Designing a minibinder for a Sulfurimonas Nudix hydrolase domain-containing protein

Target sequence: MDKFVVGFAFTEDGNSVLLIKKNRPEWQAGCLNGVGGKIEGGETPDQAMIRECLEETGLYLDWSCRGLMKGKNNDGAIFQCHIFYAHDNGIENFQQMEDEILNIYPTNLLWMREKVDNLRFLIPYGCHNDSKPFMTLTY

Starting binder sequence: DKLEKILEILRPFFKEEGEEFLLPIIEDIIKDAESGGEVPTVEKSEKNGIPTITIRFYEKEDEDDDDDDDKELIFSITFTFPKK

Computed backbone of the complex, before any changes:
Amino acid sequence: MDKFVVGFAFTEDGNSVLLIKKNRPEWQAGCLNGVGGKIEGGETPDQAMIRECLEETGLYLDWSCRGLMKGKNNDGAIFQCHIFYAHDNGIENFQQMEDEILNIYPTNLLWMREKVDNLRFLIPYGCHNDSKPFMTLTY
Amino acid sequence: DKLEKILEILRPFFKEEGEEFLLPIIEDIIKDAESGGEVPTVEKSEKNGIPTITIRFYEKEDEDDDDDDDKELIFSITFTFPKK
């Protein structure tokens, strides 16, 4: 079973979000997604989220786990992806650390963008910095 | 209107839990799914005293197929509301 993390970092007011335009894997190519990647051996999900964010953006953010995606990929492999959120105006100081392009997007304009399909749930769910339920997506 | 009936089920539940701001988000999710041919259902439940809402999205039924049991689940979204 492959385990992943994905993180969505917003400005403190929730009106802008940091997203990455994916080159890999192929099914995400050209689509926006949150920062993230595979959990490596010996890491907790929290450690993986912090590491991926540092590697991709140069930022150190205070991540909260608020959801889980689980199911089977198109090839039948079972996956889990832990869903993280952060709210920090410091996201505007991100660095382009890798070849996949980062930008900050107004959250109310994302409907016009080519993005990974589940972001239509994940971004509206996470943009509020209030007490929130835990959300599970099952495929 | 199926969407209105689902929202009638959800509104008191989210209001009681203090998460009413999620209702417009869920409405938009359901509208988007319906425009893509997905058919939503909603279930209220409780796990170990923790209120839970599950929204399940199914393939739109074939016009030639009269058997409702043939619906295939595409995905589901579950919200769990931690105790106050």
């Amino acid at each position: 079973m492959d385990k992943f993390v994905v993180g969505f970092a917003f400005t403190e007011d929730g009106n802008s979000v940091l997203l990455i335009k994916k080159n890999r894997p192929e099914w995400q190519a050209g689509c926006l997604n949150g920062v993230g990647g595979k959990i490596e051996g010996g890491e907790t999900p929290d450690q993986a989220m912090i590491r991926e964010c540092l590697e991709e953006t140069g930022l150190y953010l205070d991540w909260s786990c608020r959801g889980l995606m689980k199911g089977k990929n198109n090839d039948g492999a079972i996956f889990q992806c832990h869903i993280f959120y952060a709210h920090d105006n410091g996201i505007e100081n991100f660095q382009q650390m890798e070849d996949e392009i980062l930008n900050i997007y107004p959250t109310n304009l994302l409907w016009m963008r080519e993005k990974v399909d589940n972001l239509r749930f994940l971004i509206p769910y996470g943009c509020h910095n209030d007490s929130k339920p835990f959300m599970t997506l099952t495929y | 209107d199926k969407l209105e009936k689902i929202l009638e089920i959800l509104r008191p539940f989210f209001k009681e839990e203090g998460e009413e701001f999620l209702l417009p988000i869920i409405e938009d999710i359901i509208k988007d799914a319906e425009s893509g041919g997905e058919v939503p259902t909603v279930e209220k439940s409780e796990k170990n005293g923790i209120p839970t809402i599950t929204i399940r999205f199914y393939e739109k039924e074939d016009e030639d197929d009269d058997d409702d049991d043939d619906k295939e689940l595409i995905f589901s979204i579950t919200f769990t509301f931690p105790k106050k």

Nothing here is measured in a lab; every structure and every effect on binding is a computational prediction.

What happens when the binder's phenylalanine 21 changes to arginine and its aspartate 65 to glutamate?

Result: Predicted affinity is about the same, so the starting design remains the parent. In the binder's second helix, Arg21 trades packing against target His128 for a salt bridge to target Asp130, but lies near the target's positive Lys132. Binder Glu38 also loses its salt bridge to target Arg120, so gains and losses may cancel. Loop position 65 has no steady contact.

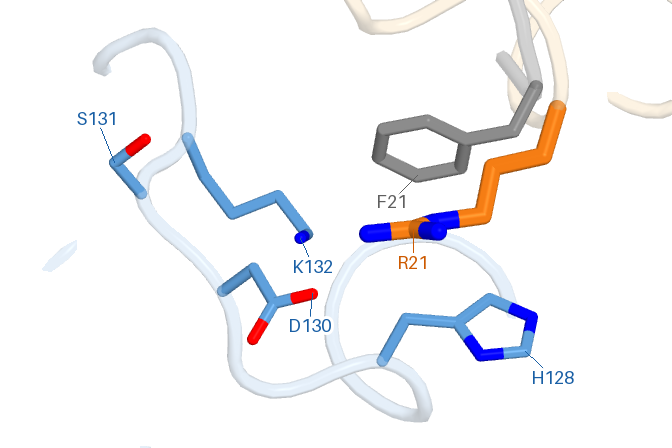
Phenylalanine 21 to arginine near target His128, Asp130 and Lys132, with the old side chain gray, the new one orange and target residues blue. Each close-up shows one of several predicted models, with close polar atoms joined by dashes; a bond that most other predictions lack is treated as absent in the text.

How does a mutant with glutamate 19 to isoleucine, leucine 22 to glycine and threonine 78 to arginine fare?

Result: It is predicted to bind worse and is dropped. Both second-helix substitutions loosen the packing on target Pro133, a likely cause, and glycine also tends to destabilize helices. In the binder's third strand, Arg78 keeps the backbone hydrogen bond to target Thr136.

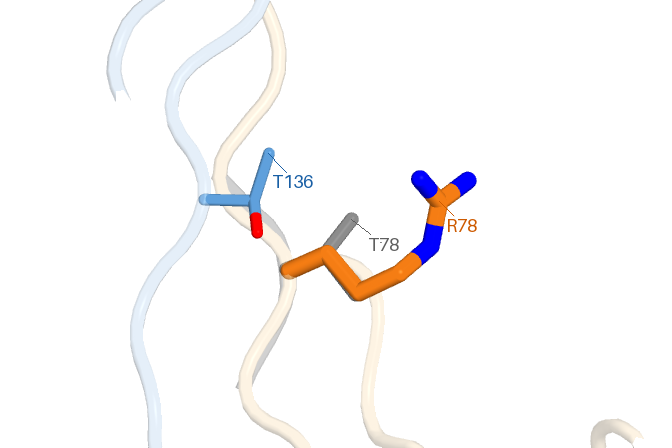
Threonine 78 to arginine beside target Thr136.

What about isoleucine 25 to valine with alanine 33 to serine, both in the second helix?

Result: The modelled interaction hardly changes, and the parent stays. The smaller Val25 still rests on target Pro124. Ser33 adds a hydrogen bond to target Arg120 without evident benefit.

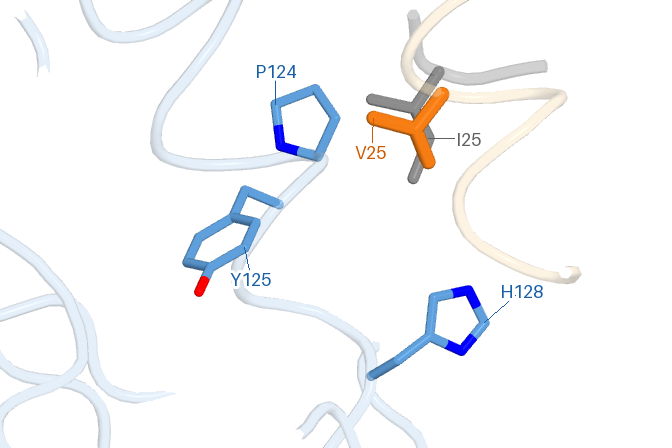
Isoleucine 25 to valine near target Pro124, Tyr125 and His128.

What follows from glutamate 19 to tyrosine and threonine 78 to tyrosine?

Result: This mutant ranks far worse and is discarded. In the parent, these positions meet target Pro133 and Thr136 respectively. The mutant cannot be placed reliably on the target, so contacts cannot tell us which tyrosine is responsible.

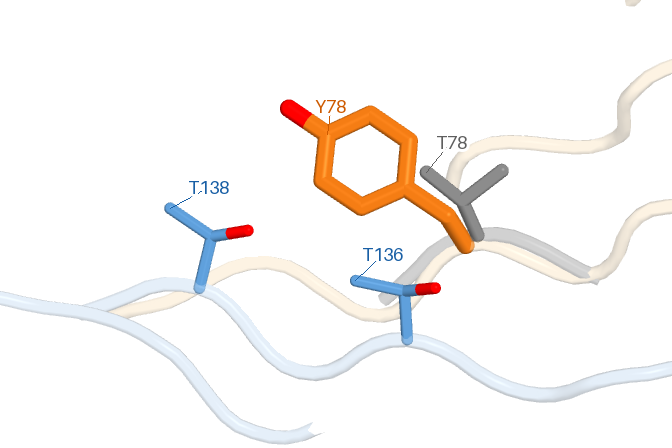
Threonine 78 to tyrosine near target Thr136 and Thr138.

How do glycine 36 to glutamate, glutamate 61 to leucine and phenylalanine 75 to leucine affect the design?

Result: Predicted affinity is higher, and this mutant becomes the parent. In the third strand, Leu75 keeps the ring's contacts with target Phe121 and Tyr139 and adds target Leu137, suggesting that a branched side chain fits this hydrophobic patch. Glu36 in the second helix and Leu61 in a loop make no lasting target contact, but could contribute through the fold.

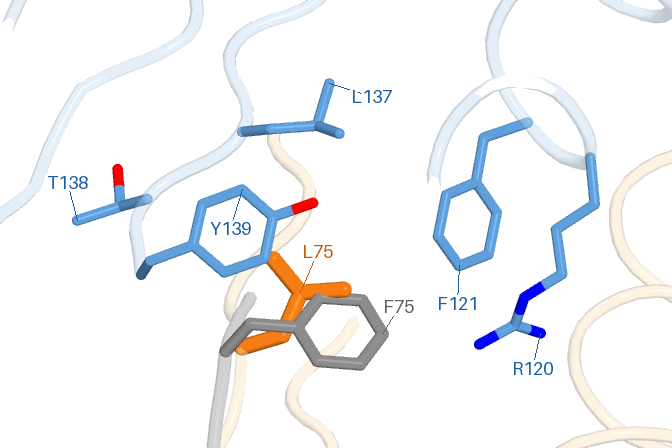
Phenylalanine 75 to leucine near target Phe121, Leu137 and Tyr139.

What do isoleucine 74 to glutamate, serine 76 to tyrosine and threonine 78 to serine do in the third strand?

Result: The modelled interaction gets much weaker, so the parent is kept. Backbone hydrogen bonds to target Thr136 and Thr138 survive, Tyr76 adds packing on Thr138, and position 74 still only grazes target Tyr139. Contacts do not explain the drop; losing two beta-branched residues, which favor strands, might.

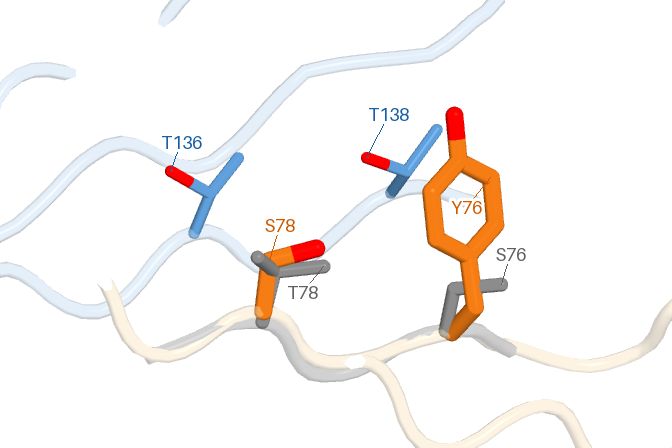
Serine 76 to tyrosine and threonine 78 to serine near target Thr136 and Thr138.

What is the effect of phenylalanine 21 to leucine, leucine 22 to phenylalanine and phenylalanine 79 to valine?

Result: The mutant ranks worse and is set aside. Leu21 loses target His128 and Lys132, Phe22 loses target Tyr125, and Val79, in the third strand, loses target Tyr125 and Met135. Packing thins at every changed position, so no single substitution can be blamed.

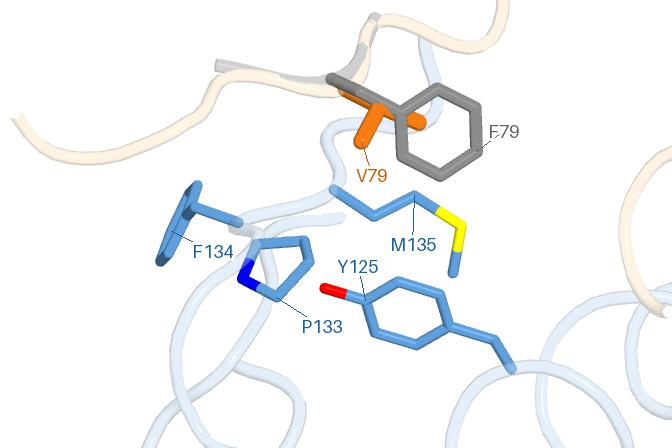
Phenylalanine 79 to valine near target Tyr125, Pro133 and Met135.

How does the second helix respond to glutamate 19 to lysine, phenylalanine 21 to valine and isoleucine 25 to leucine?

Result: Predicted affinity is lower, and the parent stands. Lys19 gives up target Pro133 and only brushes the similarly charged target Lys132, while Val21 seems too short to reach target His128 or Lys132. Leu25 gains target Tyr125, apparently too little to compensate.

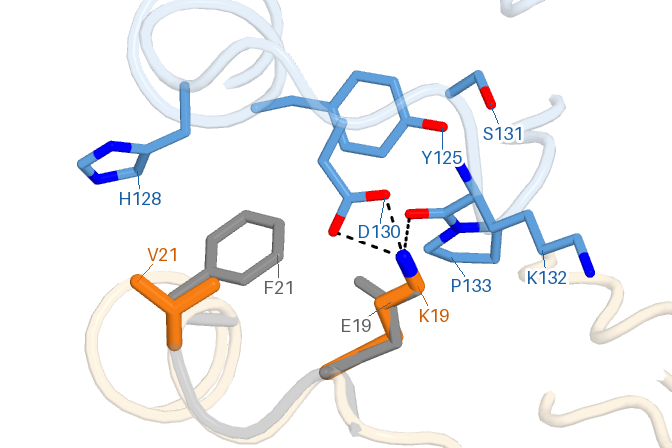
Glutamate 19 to lysine and phenylalanine 21 to valine near target His128, Lys132 and Pro133.

What comes of phenylalanine 21 to arginine with isoleucine 29 to tyrosine and lysine 84 to asparagine?

Result: This mutant is predicted to bind better and becomes the parent. Arg21 again pairs with target Asp130 near Lys132, but now also packs on target His128 and donates hydrogen bonds to the backbone of target Pro124 and Tyr125. Farther along the helix, Tyr29 covers target Arg120 as well as Phe121, while terminal Asn84 makes no steady contact. Since Arg21 brought no gain earlier, its benefit may depend on its surroundings, or Tyr29 may matter more.

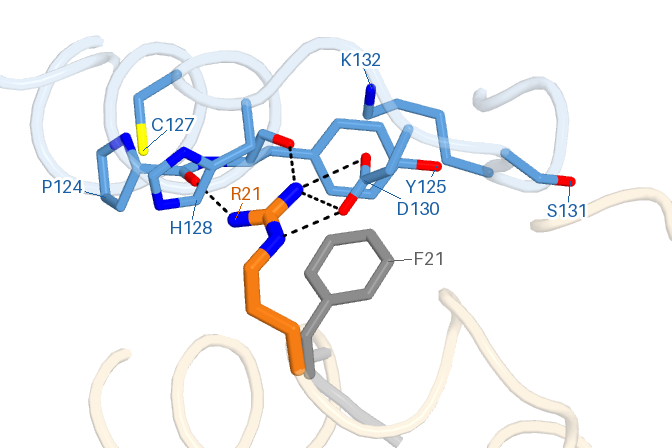
Phenylalanine 21 to arginine near target Pro124, Tyr125, His128 and Asp130.

What happens with leucine 22 to glutamate and leucine 75 to aspartate?

Result: The mutant ranks level with the parent, which is retained. Glu22 loses target Pro133 and approaches the negative target Asp130, but forms a salt bridge with target Lys132. Asp75 keeps target Tyr139 and loses Leu137. The new charge pair may offset the lost packing.

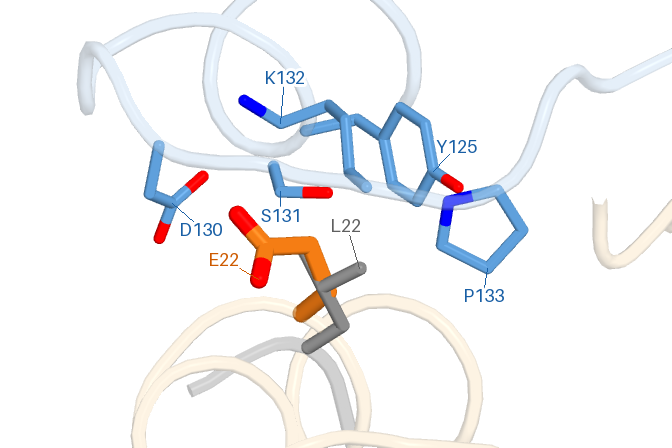
Leucine 22 to glutamate near target Tyr125, Asp130, Lys132 and Pro133.

How do glycine 18 to serine, isoleucine 25 to leucine and threonine 80 to tryptophan fare together?

Result: Predicted affinity barely moves, leaving the parent in place. Loop residue Ser18 makes no steady contact, and Leu25 exchanges target Phe121 for Tyr125 and Lys132. In the third strand, Trp80 adds packing on target Phe134 and Thr136 and a hydrogen bond to the latter. Binder Phe14 and Glu19 lose target Pro133, perhaps cancelling those gains.

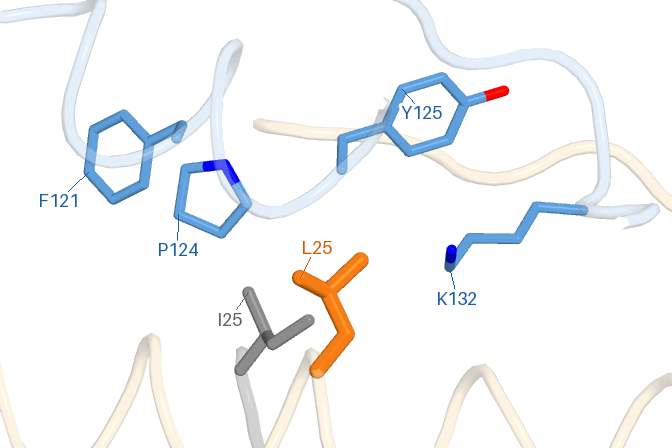
Isoleucine 25 to leucine near target Phe121, Pro124, Tyr125 and Lys132.

What about arginine 21 to tyrosine, isoleucine 26 to valine and isoleucine 77 to methionine?

Result: The modelled interaction gets weaker, and the mutant is dropped. Tyr21 keeps target His128 and gains a hydrogen bond to target Ser131, but lacks arginine's salt bridge and backbone bonds, a plausible cost. Val26 in the second helix retreats from target Phe121, although Met77 in the third strand now packs on that residue and Leu137.

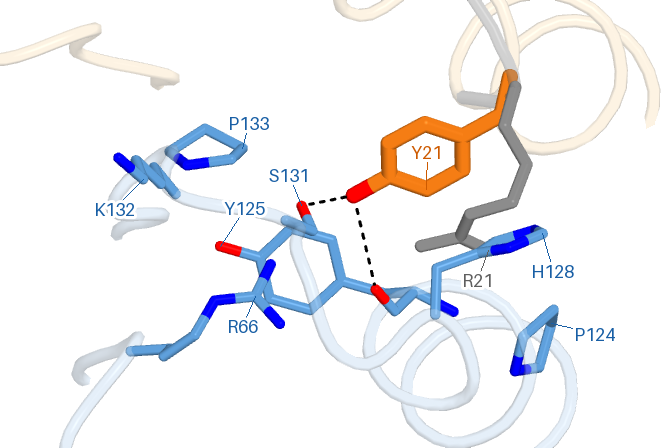
Arginine 21 to tyrosine near target Pro124, Tyr125, His128 and Ser131.

What do phenylalanine 14 to valine, isoleucine 77 to serine and phenylalanine 81 to valine do?

Result: Predicted affinity is far lower, so the parent stays. No dependable arrangement of the complex emerges. In the parent, Phe14 in the first helix and Phe81 in a loop both press on target Pro133, while Ile77 skims target Phe121 and Leu137. Shrinking all three may undermine both the interface and the binder's core.

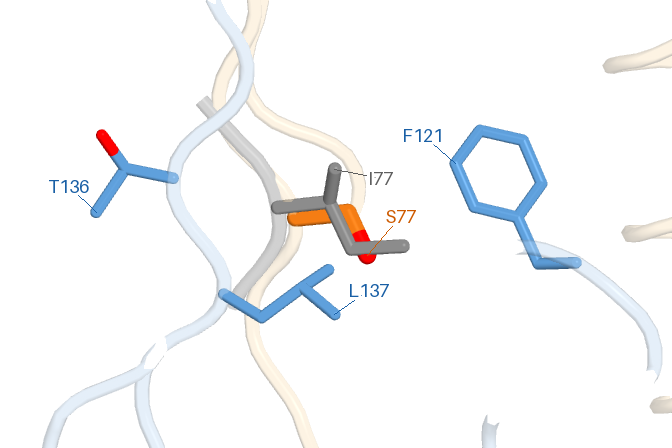
Isoleucine 77 to serine near target Phe121, Thr136 and Leu137.

How does a mutant with leucine 22 to methionine, serine 76 to glycine and phenylalanine 79 to valine compare?

Result: It ranks worse and is not kept. Met22 holds only target Tyr125, and Gly76 retains its backbone bond to target Thr138. Where Phe79 spans target Phe121, Tyr125, Pro133 and Met135, valine makes only glancing contact, probably leaving this hydrophobic pocket underfilled.

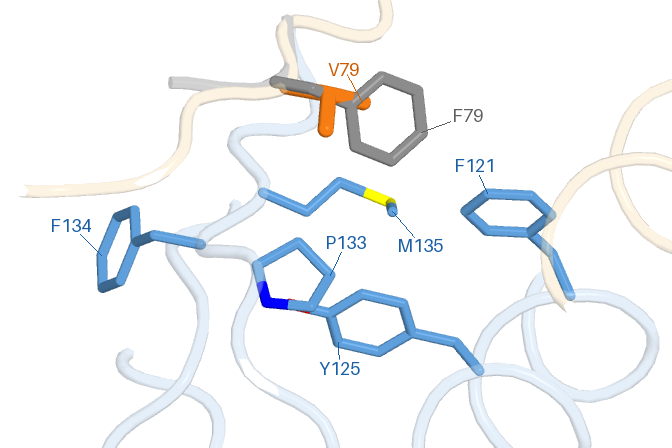
Phenylalanine 79 to valine near target Phe121, Tyr125, Pro133 and Met135.

What follows from glutamate 19 to tyrosine with threonine 80 to alanine?

Result: The modelled interaction gets stronger, making this the new parent. Glu19 packs only on target Pro133, whereas the broad tyrosine ring lies along the target loop at Ser131, Lys132 and Pro133. Ala80 preserves the backbone bond to target Phe134. The ring is a plausible source of the gain, though it is not tested alone, and its acceptance here casts suspicion on Tyr78 in the earlier double-tyrosine mutant.

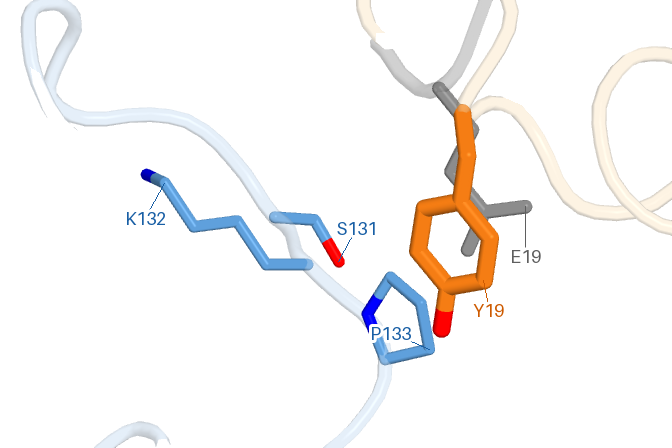
Glutamate 19 to tyrosine beside target Ser131, Lys132 and Pro133.

What is the effect of lysine 44 to threonine and threonine 78 to glutamate?

Result: The mutant is predicted to bind about as well, and the parent is unchanged. Position 44, in the first strand, has no steady target contact either way. Glu78 maintains the bond to target Thr136, which uses the backbone rather than the side chain.

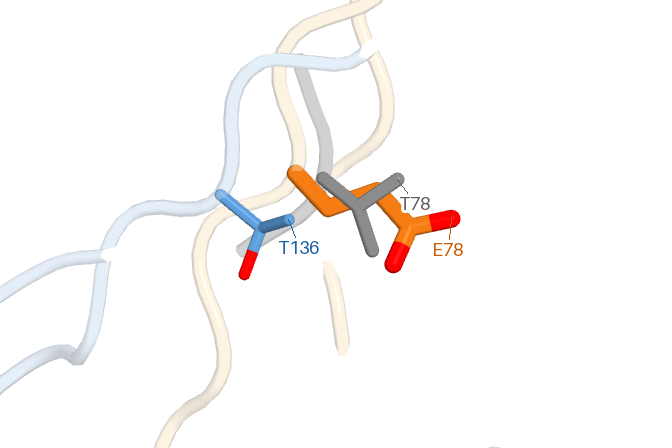
Threonine 78 to glutamate beside target Thr136.

What if aspartate 32 to alanine accompanies threonine 78 to glutamate?

Result: Predicted affinity again stays level, and the parent remains. Glu78 keeps its backbone bond, while Ala32 in the second helix gives up the salt bridge to target Arg120. As Glu78 also appears in the previous neutral mutant, that bridge seems dispensable.

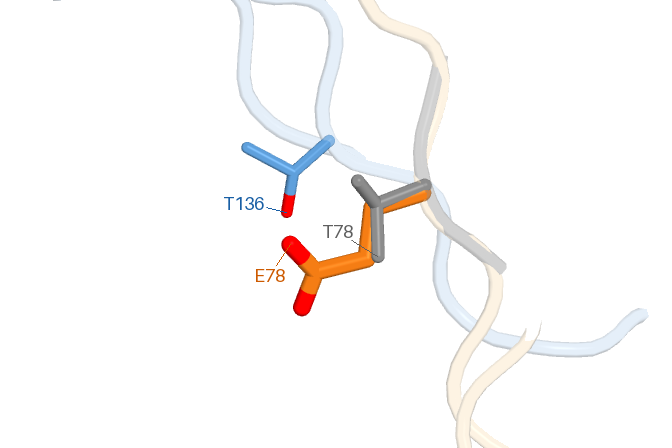
Threonine 78 to glutamate next to target Thr136.

How do tyrosine 19 to methionine, isoleucine 26 to methionine and alanine 80 to valine affect the design?

Result: This mutant is predicted to bind much worse and is discarded. Met19 loses target Ser131, and binder Leu22 loses target Lys132, but Met26 still meets target Phe121 and Val80 still bonds to target Phe134. These modest changes do not account for so large a drop.

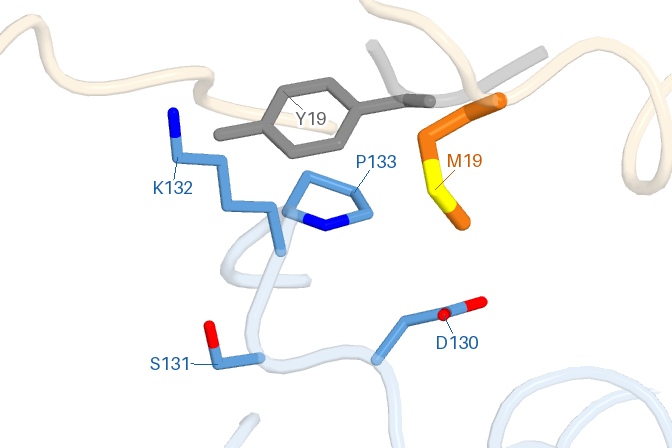
Tyrosine 19 to methionine near target Ser131, Lys132 and Pro133.

What happens with phenylalanine 79 to valine and phenylalanine 81 to isoleucine?

Result: Predicted affinity is lower, so the parent is kept. Val79 loses target Phe121 and Tyr125, and both smaller side chains only graze target Pro133. Every mutant carrying Val79 ranks worse, which suggests a need for the ring, although each has other substitutions too.

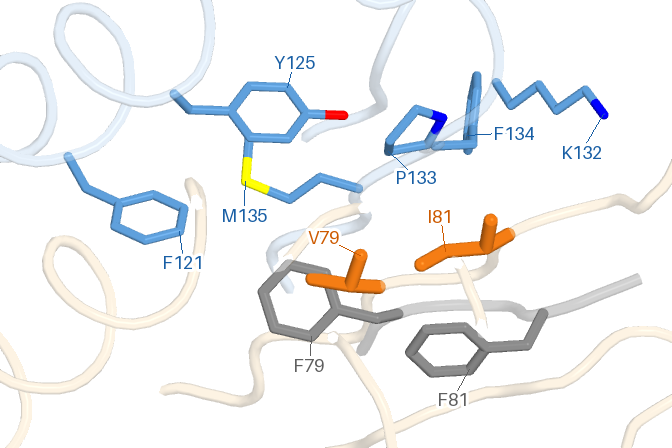
Phenylalanine 79 to valine and phenylalanine 81 to isoleucine near target Phe121, Tyr125 and Pro133.

The best design overall carries Tyr19, Arg21, Tyr29, Glu36, Leu61, Leu75, Ala80 and Asn84. It is predicted to bind far better than the start, with a confidently modelled interface.

Final binder sequence: DKLEKILEILRPFFKEEGYERLLPIIEDYIKDAESEGEVPTVEKSEKNGIPTITIRFYEKLDEDDDDDDDKELILSITFAFPKN

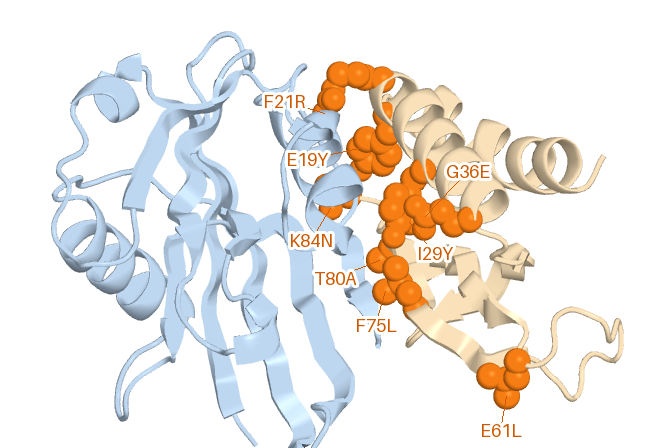
The final complex, with the target pale blue, the binder pale orange and side chains that differ from the start as orange spheres.

The predictions favor a binder that pairs a strand with the target's strand and lays a helix across the neighboring surface. Binder positions 76, 78 and 80 form backbone bonds to target Thr138, Thr136 and Phe134. Their side chains can vary, though not freely: glutamate is tolerated at 78, while mutants with tyrosine at 76 or 78 rank far worse.

Hydrophobic packing appears central, with Phe79 against target Phe121, Tyr125, Pro133 and Met135, and binder Phe14 and Phe81 around Pro133. Binder Leu22, Ile25, Ile26, Leu75 and Ile77 extend this surface, and the favored tyrosines at 19 and 29 cover the target's loop and helix respectively. At 21, the predictions favor arginine, which reaches target Asp130 and nearby backbone oxygens, whereas polar contacts with target Arg120 seem optional. They argue against shrinking the rings at 14, 79 and 81, putting glycine at 22, or placing aliphatic side chains at 21.